The binder covered a largely helical surface of a bacterial carrier domain-containing protein, where a hydrophobic patch was bordered by aspartates on one side and arginines on the other.

Target sequence: MTEQEIRQILLDALENLFEIDVSQVSGSTHLYEDLEIDSIDAIDLIDHIKRQTGHKLQAEDFRAVRTIDDVVAAVLNKAEQV

Starting nanobody (VHH) sequence: ELQLVESGGGLVQAGGSLTVSCAASGFTFSALVVGWSRQAPGKERELVAMIGIEGNTRYADTVEGRFTISRDNAKNTLYLQMNSLKPEDTAMYYCVAWLPPGPGLPFDFTEYWGQGTQVTVSG

A model of the two together, with the target as the first chain:
Amino acid sequence: MTEQEIRQILLDALENLFEIDVSQVSGSTHLYEDLEIDSIDAIDLIDHIKRQTGHKLQAEDFRAVRTIDDVVAAVLNKAEQV
Amino acid sequence: ELQLVESGGGLVQAGGSLTVSCAASGFTFSALVVGWSRQAPGKERELVAMIGIEGNTRYADTVEGRFTISRDNAKNTLYLQMNSLKPEDTAMYYCVAWLPPGPGLPFDFTEYWGQGTQVTVSG
């Protein structure tokens, strides 16, 4: 799974689950401060990403995540573990 | 420490209704995001419904319009009303609680699980 595929999954989720306009979203965009994702939205987003990427991720893999790039990096790191 | 105990599961006919409950103790219930996750044999866990500290709710597409989540903070109890039940709703239903962090780290949750209550829907 490539970085671009992971990024697209996240952007699609933001648009489809939360109706966020992703045209202004960048890798440095903050999920909480810029997009106002609340605690339920965050839980829902993690659950969605886990289902799209094969359930290898756990909540603790996202503990330090703040931005779009952070989500992508967390998913990519777990997908590359052997 | 936080304990979650589910009850109300059982056998019900398709098209029927059932309410499952979760009693929370050992922590301030009103400070938790709470919800229900289910797992059928041979399937992955599915997050079914959540209710936030402010009372906002979210449902999986598979149950929307049929299930209603609610909470009673005075009784430290979470409910799931399940209507129009289908055989595919058969699963172990787990009460789940999330202790959210402060702002800035929206994904730094502590997650707690109950032992589950079995719901079986027969045709």

Numbering runs sequentially along each chain rather than by an antibody scheme, and all edits were to the binder. Every structure and binding outcome here was predicted by computer, not measured.

## Trial 1

The edits were N to F at position 56 in CDR2 and L to D at position 105 in CDR3. N56 had hydrogen-bonded to target D38, and L105 had rested against target R66. The variant came out behind the starting design in the prediction. It could not be placed reliably on the target, though phenylalanine's inability to keep that hydrogen bond may have mattered.

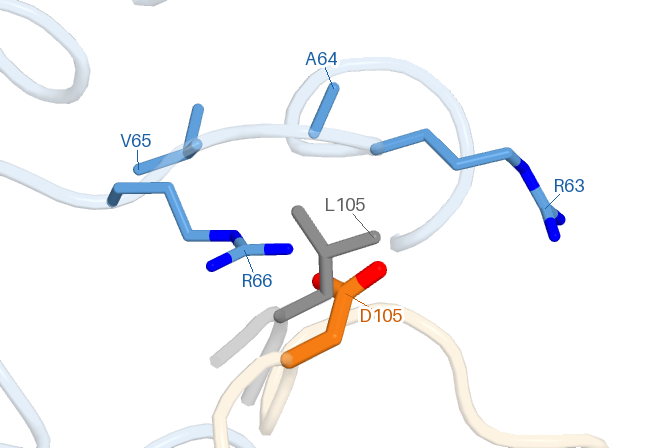
L to D at position 105 near target R63 to R66, with the old side chain gray, the new one orange and target residues blue. Dashes in these pictures mark polar contacts in a single prediction; the description keeps to bonds found in a majority of the models.

## Trial 2

CDR2 took M to Y at position 50 and N to M at position 56. M50 had touched target I40, I43 and D44, while N56 bonded to D38. The prediction was essentially unchanged, and an uncertain pose left the new contacts unknown.

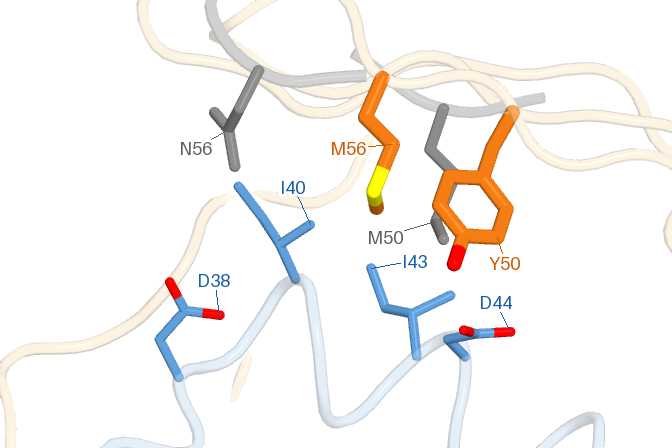
M to Y at position 50 and N to M at position 56, with target D38, I40, I43 and D44.

## Trial 3

In CDR3, W to V at position 98 accompanied F to W at position 107. W98 had contacted target I43, and F107 had sat among target L31, A42, L45, I46, F62 and V65. The pair came out about level with the incumbent, with no dependable structure to explain why.

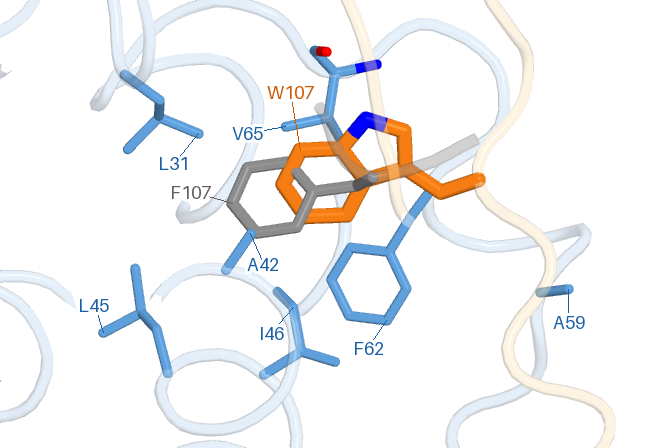
F to W at position 107 among target L31, A42, L45, I46, F62 and V65.

## Trial 4

Next came G to K at position 104 and L to N at position 105. The CDR3 glycine had grazed target Y32, E33 and R66, and the leucine had leaned on R66. The computed result hardly moved. Neither new side chain could be located with confidence.

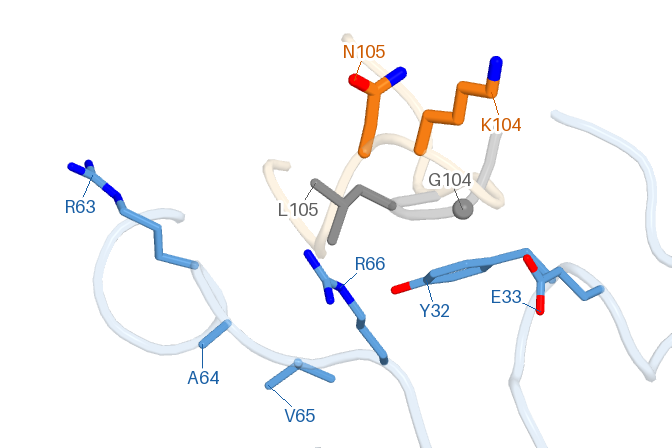
G to K at position 104 and L to N at position 105, near target Y32, E33, R63 and R66.

## Trial 5

This trial combined N to W at position 56 with R to H at position 58. N56 had bonded to target D38, while R58 had touched target I40 and formed a salt bridge with D44. The edits were computed to be unfavorable. The pose was unresolved, but removing a positive charge beside aspartates was a plausible cost.

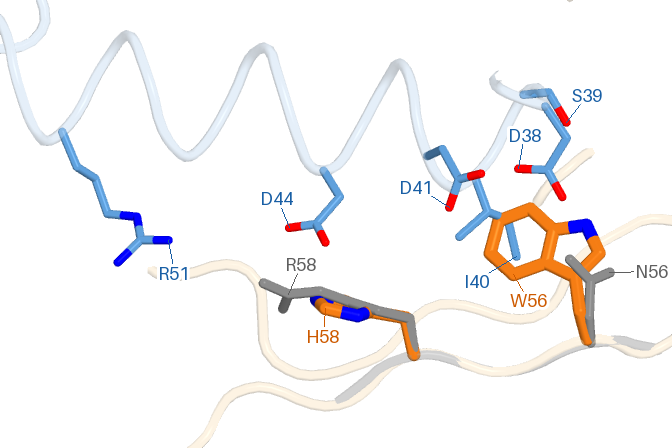
N to W at position 56 and R to H at position 58, overlaid on the earlier pose near target D38, I40, D41 and D44.

## Trial 6

Two glycines were replaced: G to W at position 52 in CDR2 and G to W at position 104. The former had brushed target I40, the latter Y32, E33 and R66. The modelled interface deteriorated. Crowding or lost backbone freedom could have been responsible, although no trustworthy pose showed either.

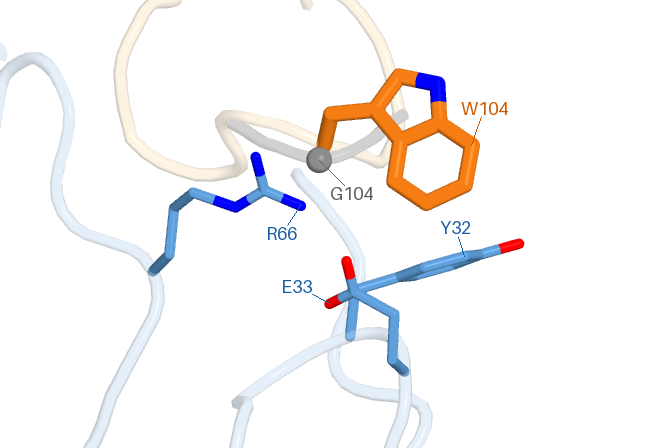
G to W at position 104 beside target Y32, E33 and R66.

## Trial 7

I to V at position 51 was paired with N to R at position 56. In CDR2, I51 had only skimmed target I40, and N56 had bonded to D38. The prediction stayed about even. Arginine could in principle pair with D38, but the placement was too doubtful to tell.

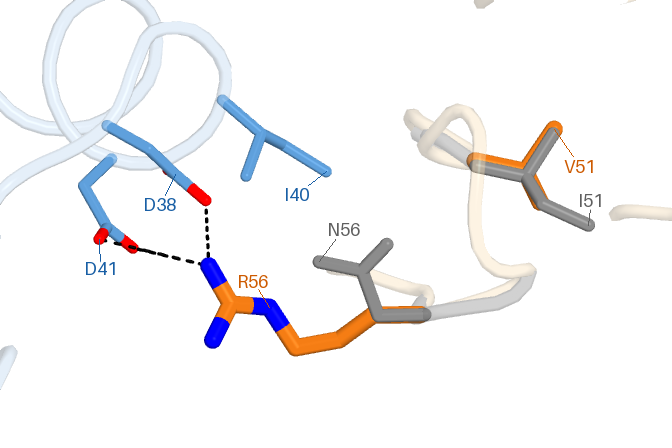
I to V at position 51 and N to R at position 56, with target D38, I40 and D41.

## Trial 8

V to W at position 33 in CDR1 came with I to L at position 51. V33 had packed against target I43, whereas I51 scarcely reached I40. In the prediction, this variant fell behind. No reliable pose emerged, so it is only a guess that tryptophan was too bulky.

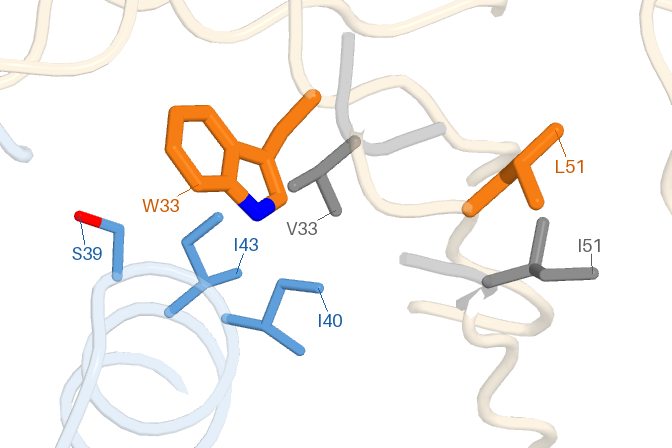
V to W at position 33 and I to L at position 51, near target S39, I40 and I43.

## Trial 9

CDR3 received L to V at position 105 and F to W at position 109, replacing residues that had touched target R66 and I43, respectively. The edits were computed to be roughly neutral, and their contacts were uncertain. The starting design remained the incumbent.

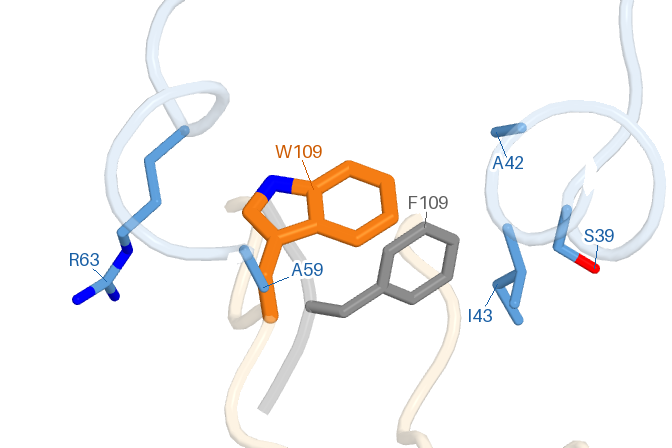
F to W at position 109, overlaid on the earlier pose near target A42, I43, A59 and R63.

## Trial 10

P to R at position 101 joined L to N at position 105, both in CDR3. P101 had made no consistent contact, and L105 had lain against target R66. The variant came out ahead in the prediction and became the incumbent.

N105 kept the R66 contact and added a hydrogen bond to the backbone of target R63, which a leucine side chain cannot make. R101 found no steady partner. The new bond probably helped, but N105 had also appeared in the neutral trial 4, so losing the proline or adding charge may have contributed.

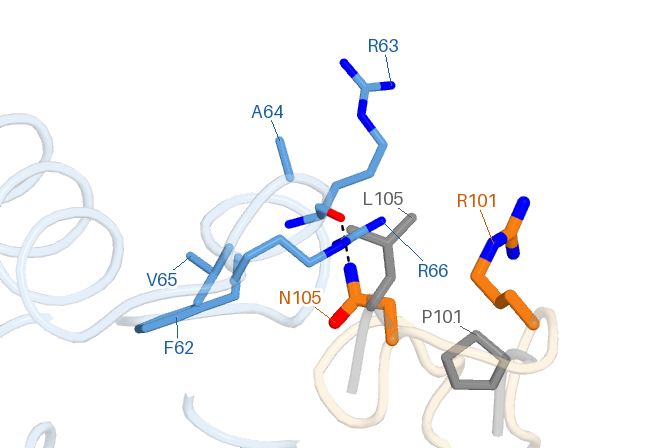
P to R at position 101 and L to N at position 105, with target F62 to R66.

## Trial 11

The CDR3 edits were G to E at position 102 and P to I at position 106. G102 had lacked a stable contact, while P106 in the new incumbent touched target Y32 and D38. The modelled interface deteriorated.

I106 additionally reached target I37, S39 and A42, but binder F107 lost target L45, and E102 stayed unengaged. Proline's hold on the loop's shape may have been worth more than the extra packing.

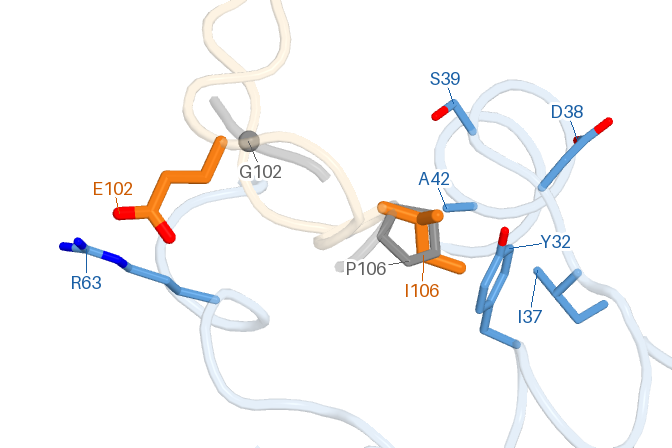
G to E at position 102 and P to I at position 106, near target Y32, I37, D38, S39 and A42.

## Trial 12

Here P to I at position 106 went with T to I at position 28 in CDR1. P106 had met target Y32 and D38, and T28 had no lasting contact. The combination was computed to be unfavorable.

I106 added target I37 and A42, while I28 engaged nothing consistently. Two setbacks sharing an edit pointed toward the loss of proline, although neither isolated it.

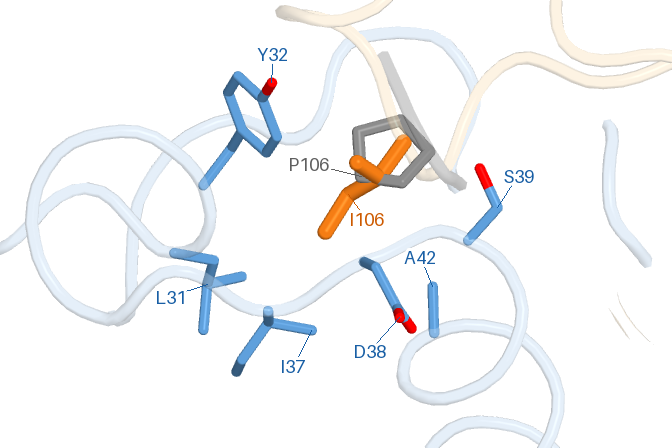
P to I at position 106 against target Y32, I37, D38 and A42.

## Trial 13

V to I at position 33 was tried with G to S at position 102. V33 had contacted target I40 and I43, and G102 had no regular partner. The modelled interface improved, and both edits were carried forward.

I33 extended its contacts to target S39, and binder framework residue L47 regained a starting contact with target D47. S102 made no steady contact. One extra carbon at position 33 plausibly filled space too tight for tryptophan, though serine could have influenced CDR3 indirectly.

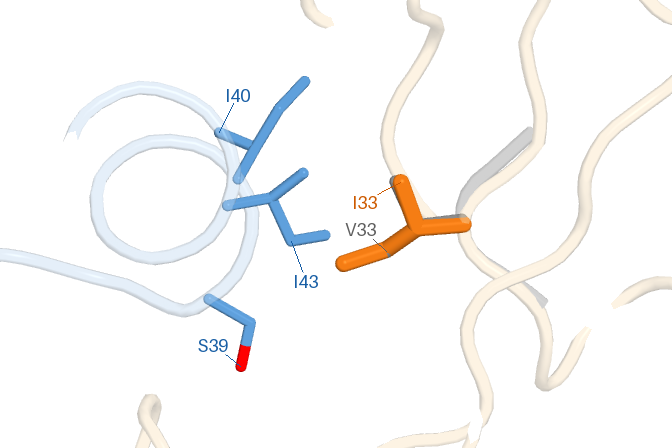
V to I at position 33 against target S39, I40 and I43.

## Trial 14

I to V at position 33 was combined with G to R at position 104. I33 had covered target S39, I40 and I43, and G104 had lightly touched Y32 and E33. The result came out behind the incumbent in the prediction.

V33 held only I43, and R104 remained as marginal as the glycine. The reduced packing at position 33 seemed the likelier cause.

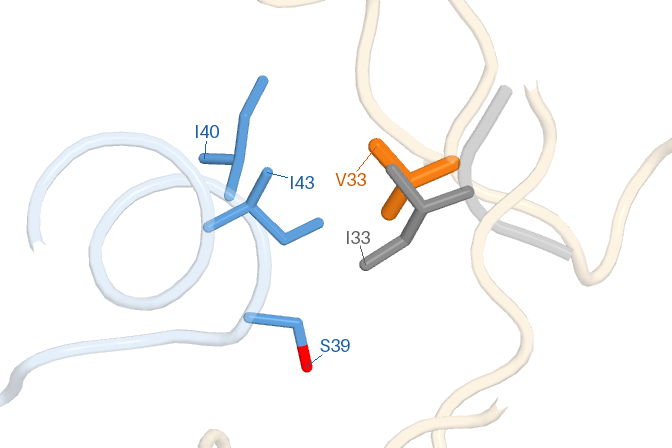
I to V at position 33 beside target S39, I40 and I43.

## Trial 15

R to K at position 58 accompanied G to R at position 104. R58 had touched target I40 and formed salt bridges with D41 and D44, while G104 had grazed Y32 and E33. The pair was computed to be favorable and gave the new incumbent.

K58 kept those contacts and also packed against D44, perhaps because lysine fitted the acidic patch more snugly. R104 still made only glancing contact, though its contribution could not be separated. The gain came despite binder R101 approaching the like-charged target R63, and binder R45 losing a backbone hydrogen bond to target R51.

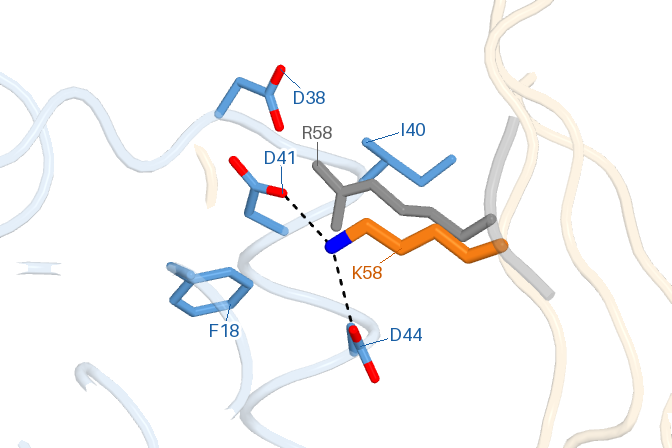
R to K at position 58 with target I40, D41 and D44.

## Trial 16

CDR3 took F to Y at position 107 and D to Y at position 108. F107 had nestled among target L31, I37, A42, L45, I46, F62 and V65, and D108 had rested on R63. The modelled interface deteriorated sharply.

Y107 hydrogen-bonded to the backbone of target L31 and touched Y32, but lost I37, L45 and V65. Y108 added target A59 and F62 and a hydrogen bond to E60, while binder I33 lost target S39 and I40. Satisfying the Y107 hydroxyl may have drawn the ring from its hydrophobic seat.

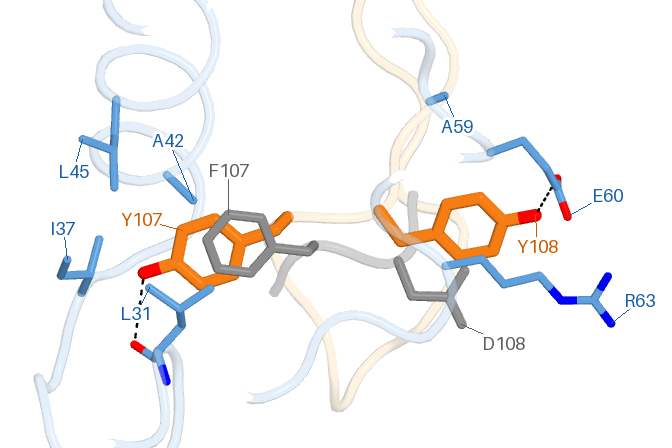
F to Y at position 107 and D to Y at position 108, with target L31, I37, L45, E60 and R63.

## Trial 17

G to E at position 52 came with F to W at position 107. G52 had just brushed target I40, and F107 had filled the hydrophobic pocket. This variant came out far behind in the prediction.

W107 retained the pocket contacts and reached target V71. E52 packed against target I40 but put its negative charge near D38. Since W107 had been part of the neutral trial 3, repulsion or lost flexibility at position 52 was the stronger suspect.

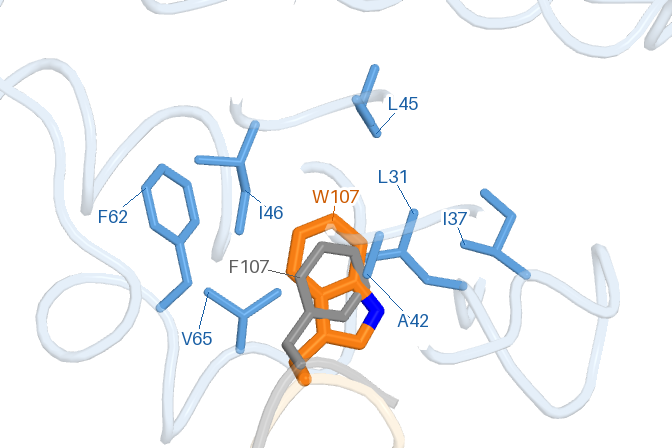
F to W at position 107 among target L31, I37, L45, F62, V65 and V71.

## Trial 18

The edits were F to L at position 107 and F to N at position 109. F107 had occupied the pocket, and F109 had covered target I43, I46 and A59. They were computed to be strongly unfavorable.

L107 touched only A42 and I46, and N109 hardly reached I43 and A59. Lost aromatic packing likely outweighed gains elsewhere, including a salt bridge between binder E111 and target K50.

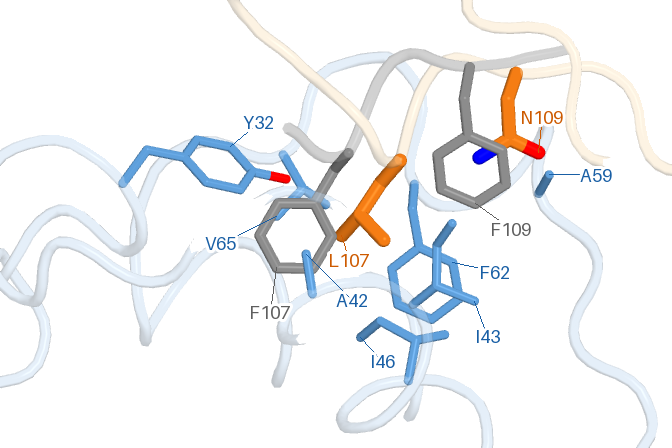
F to L at position 107 and F to N at position 109, near target A42, I43, I46, A59 and F62.

## The resulting design

The best design came from trial 15 and differed from the start by I33, K58, R101, S102, R104 and N105. It came out far ahead of the start in the prediction, with moderate confidence in its modelled interface.

Final sequence: ELQLVESGGGLVQAGGSLTVSCAASGFTFSALIVGWSRQAPGKERELVAMIGIEGNTKYADTVEGRFTISRDNAKNTLYLQMNSLKPEDTAMYYCVAWLPRSPRNPFDFTEYWGQGTQVTVSG

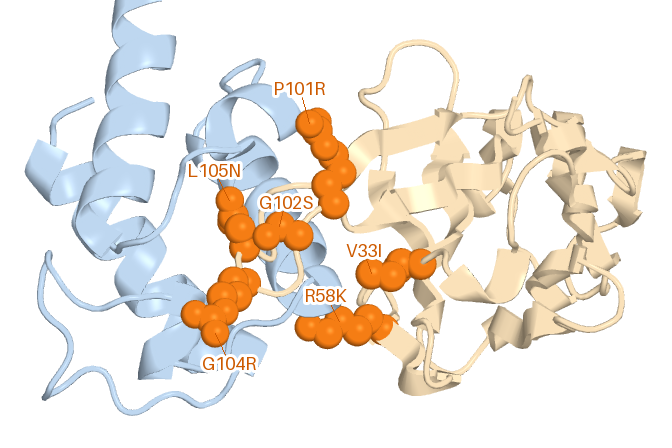
The final complex, with the target pale blue, the binder pale orange and side chains changed from the start as orange spheres.

The predictions favored an aromatic core, with binder F107 in the pocket around target L31, L45, F62 and V65, and F109 over I43, I46 and A59. Binder I33, M50 and W98 completed the packing around target I43, with isoleucine apparently the best size tried at position 33. At the edges, they favored lysine at position 58 facing target D41 and D44, asparagine at 105 bonding to the R63 backbone, and proline at 106.

Predicted setbacks accompanied an acid near target D38, tryptophan at position 33 or in place of the loop glycines, aromatics at 56, tyrosines at 107 and 108, and loss of the rings at 107 and 109. Because the edits came in pairs, each single-position preference remains an inference.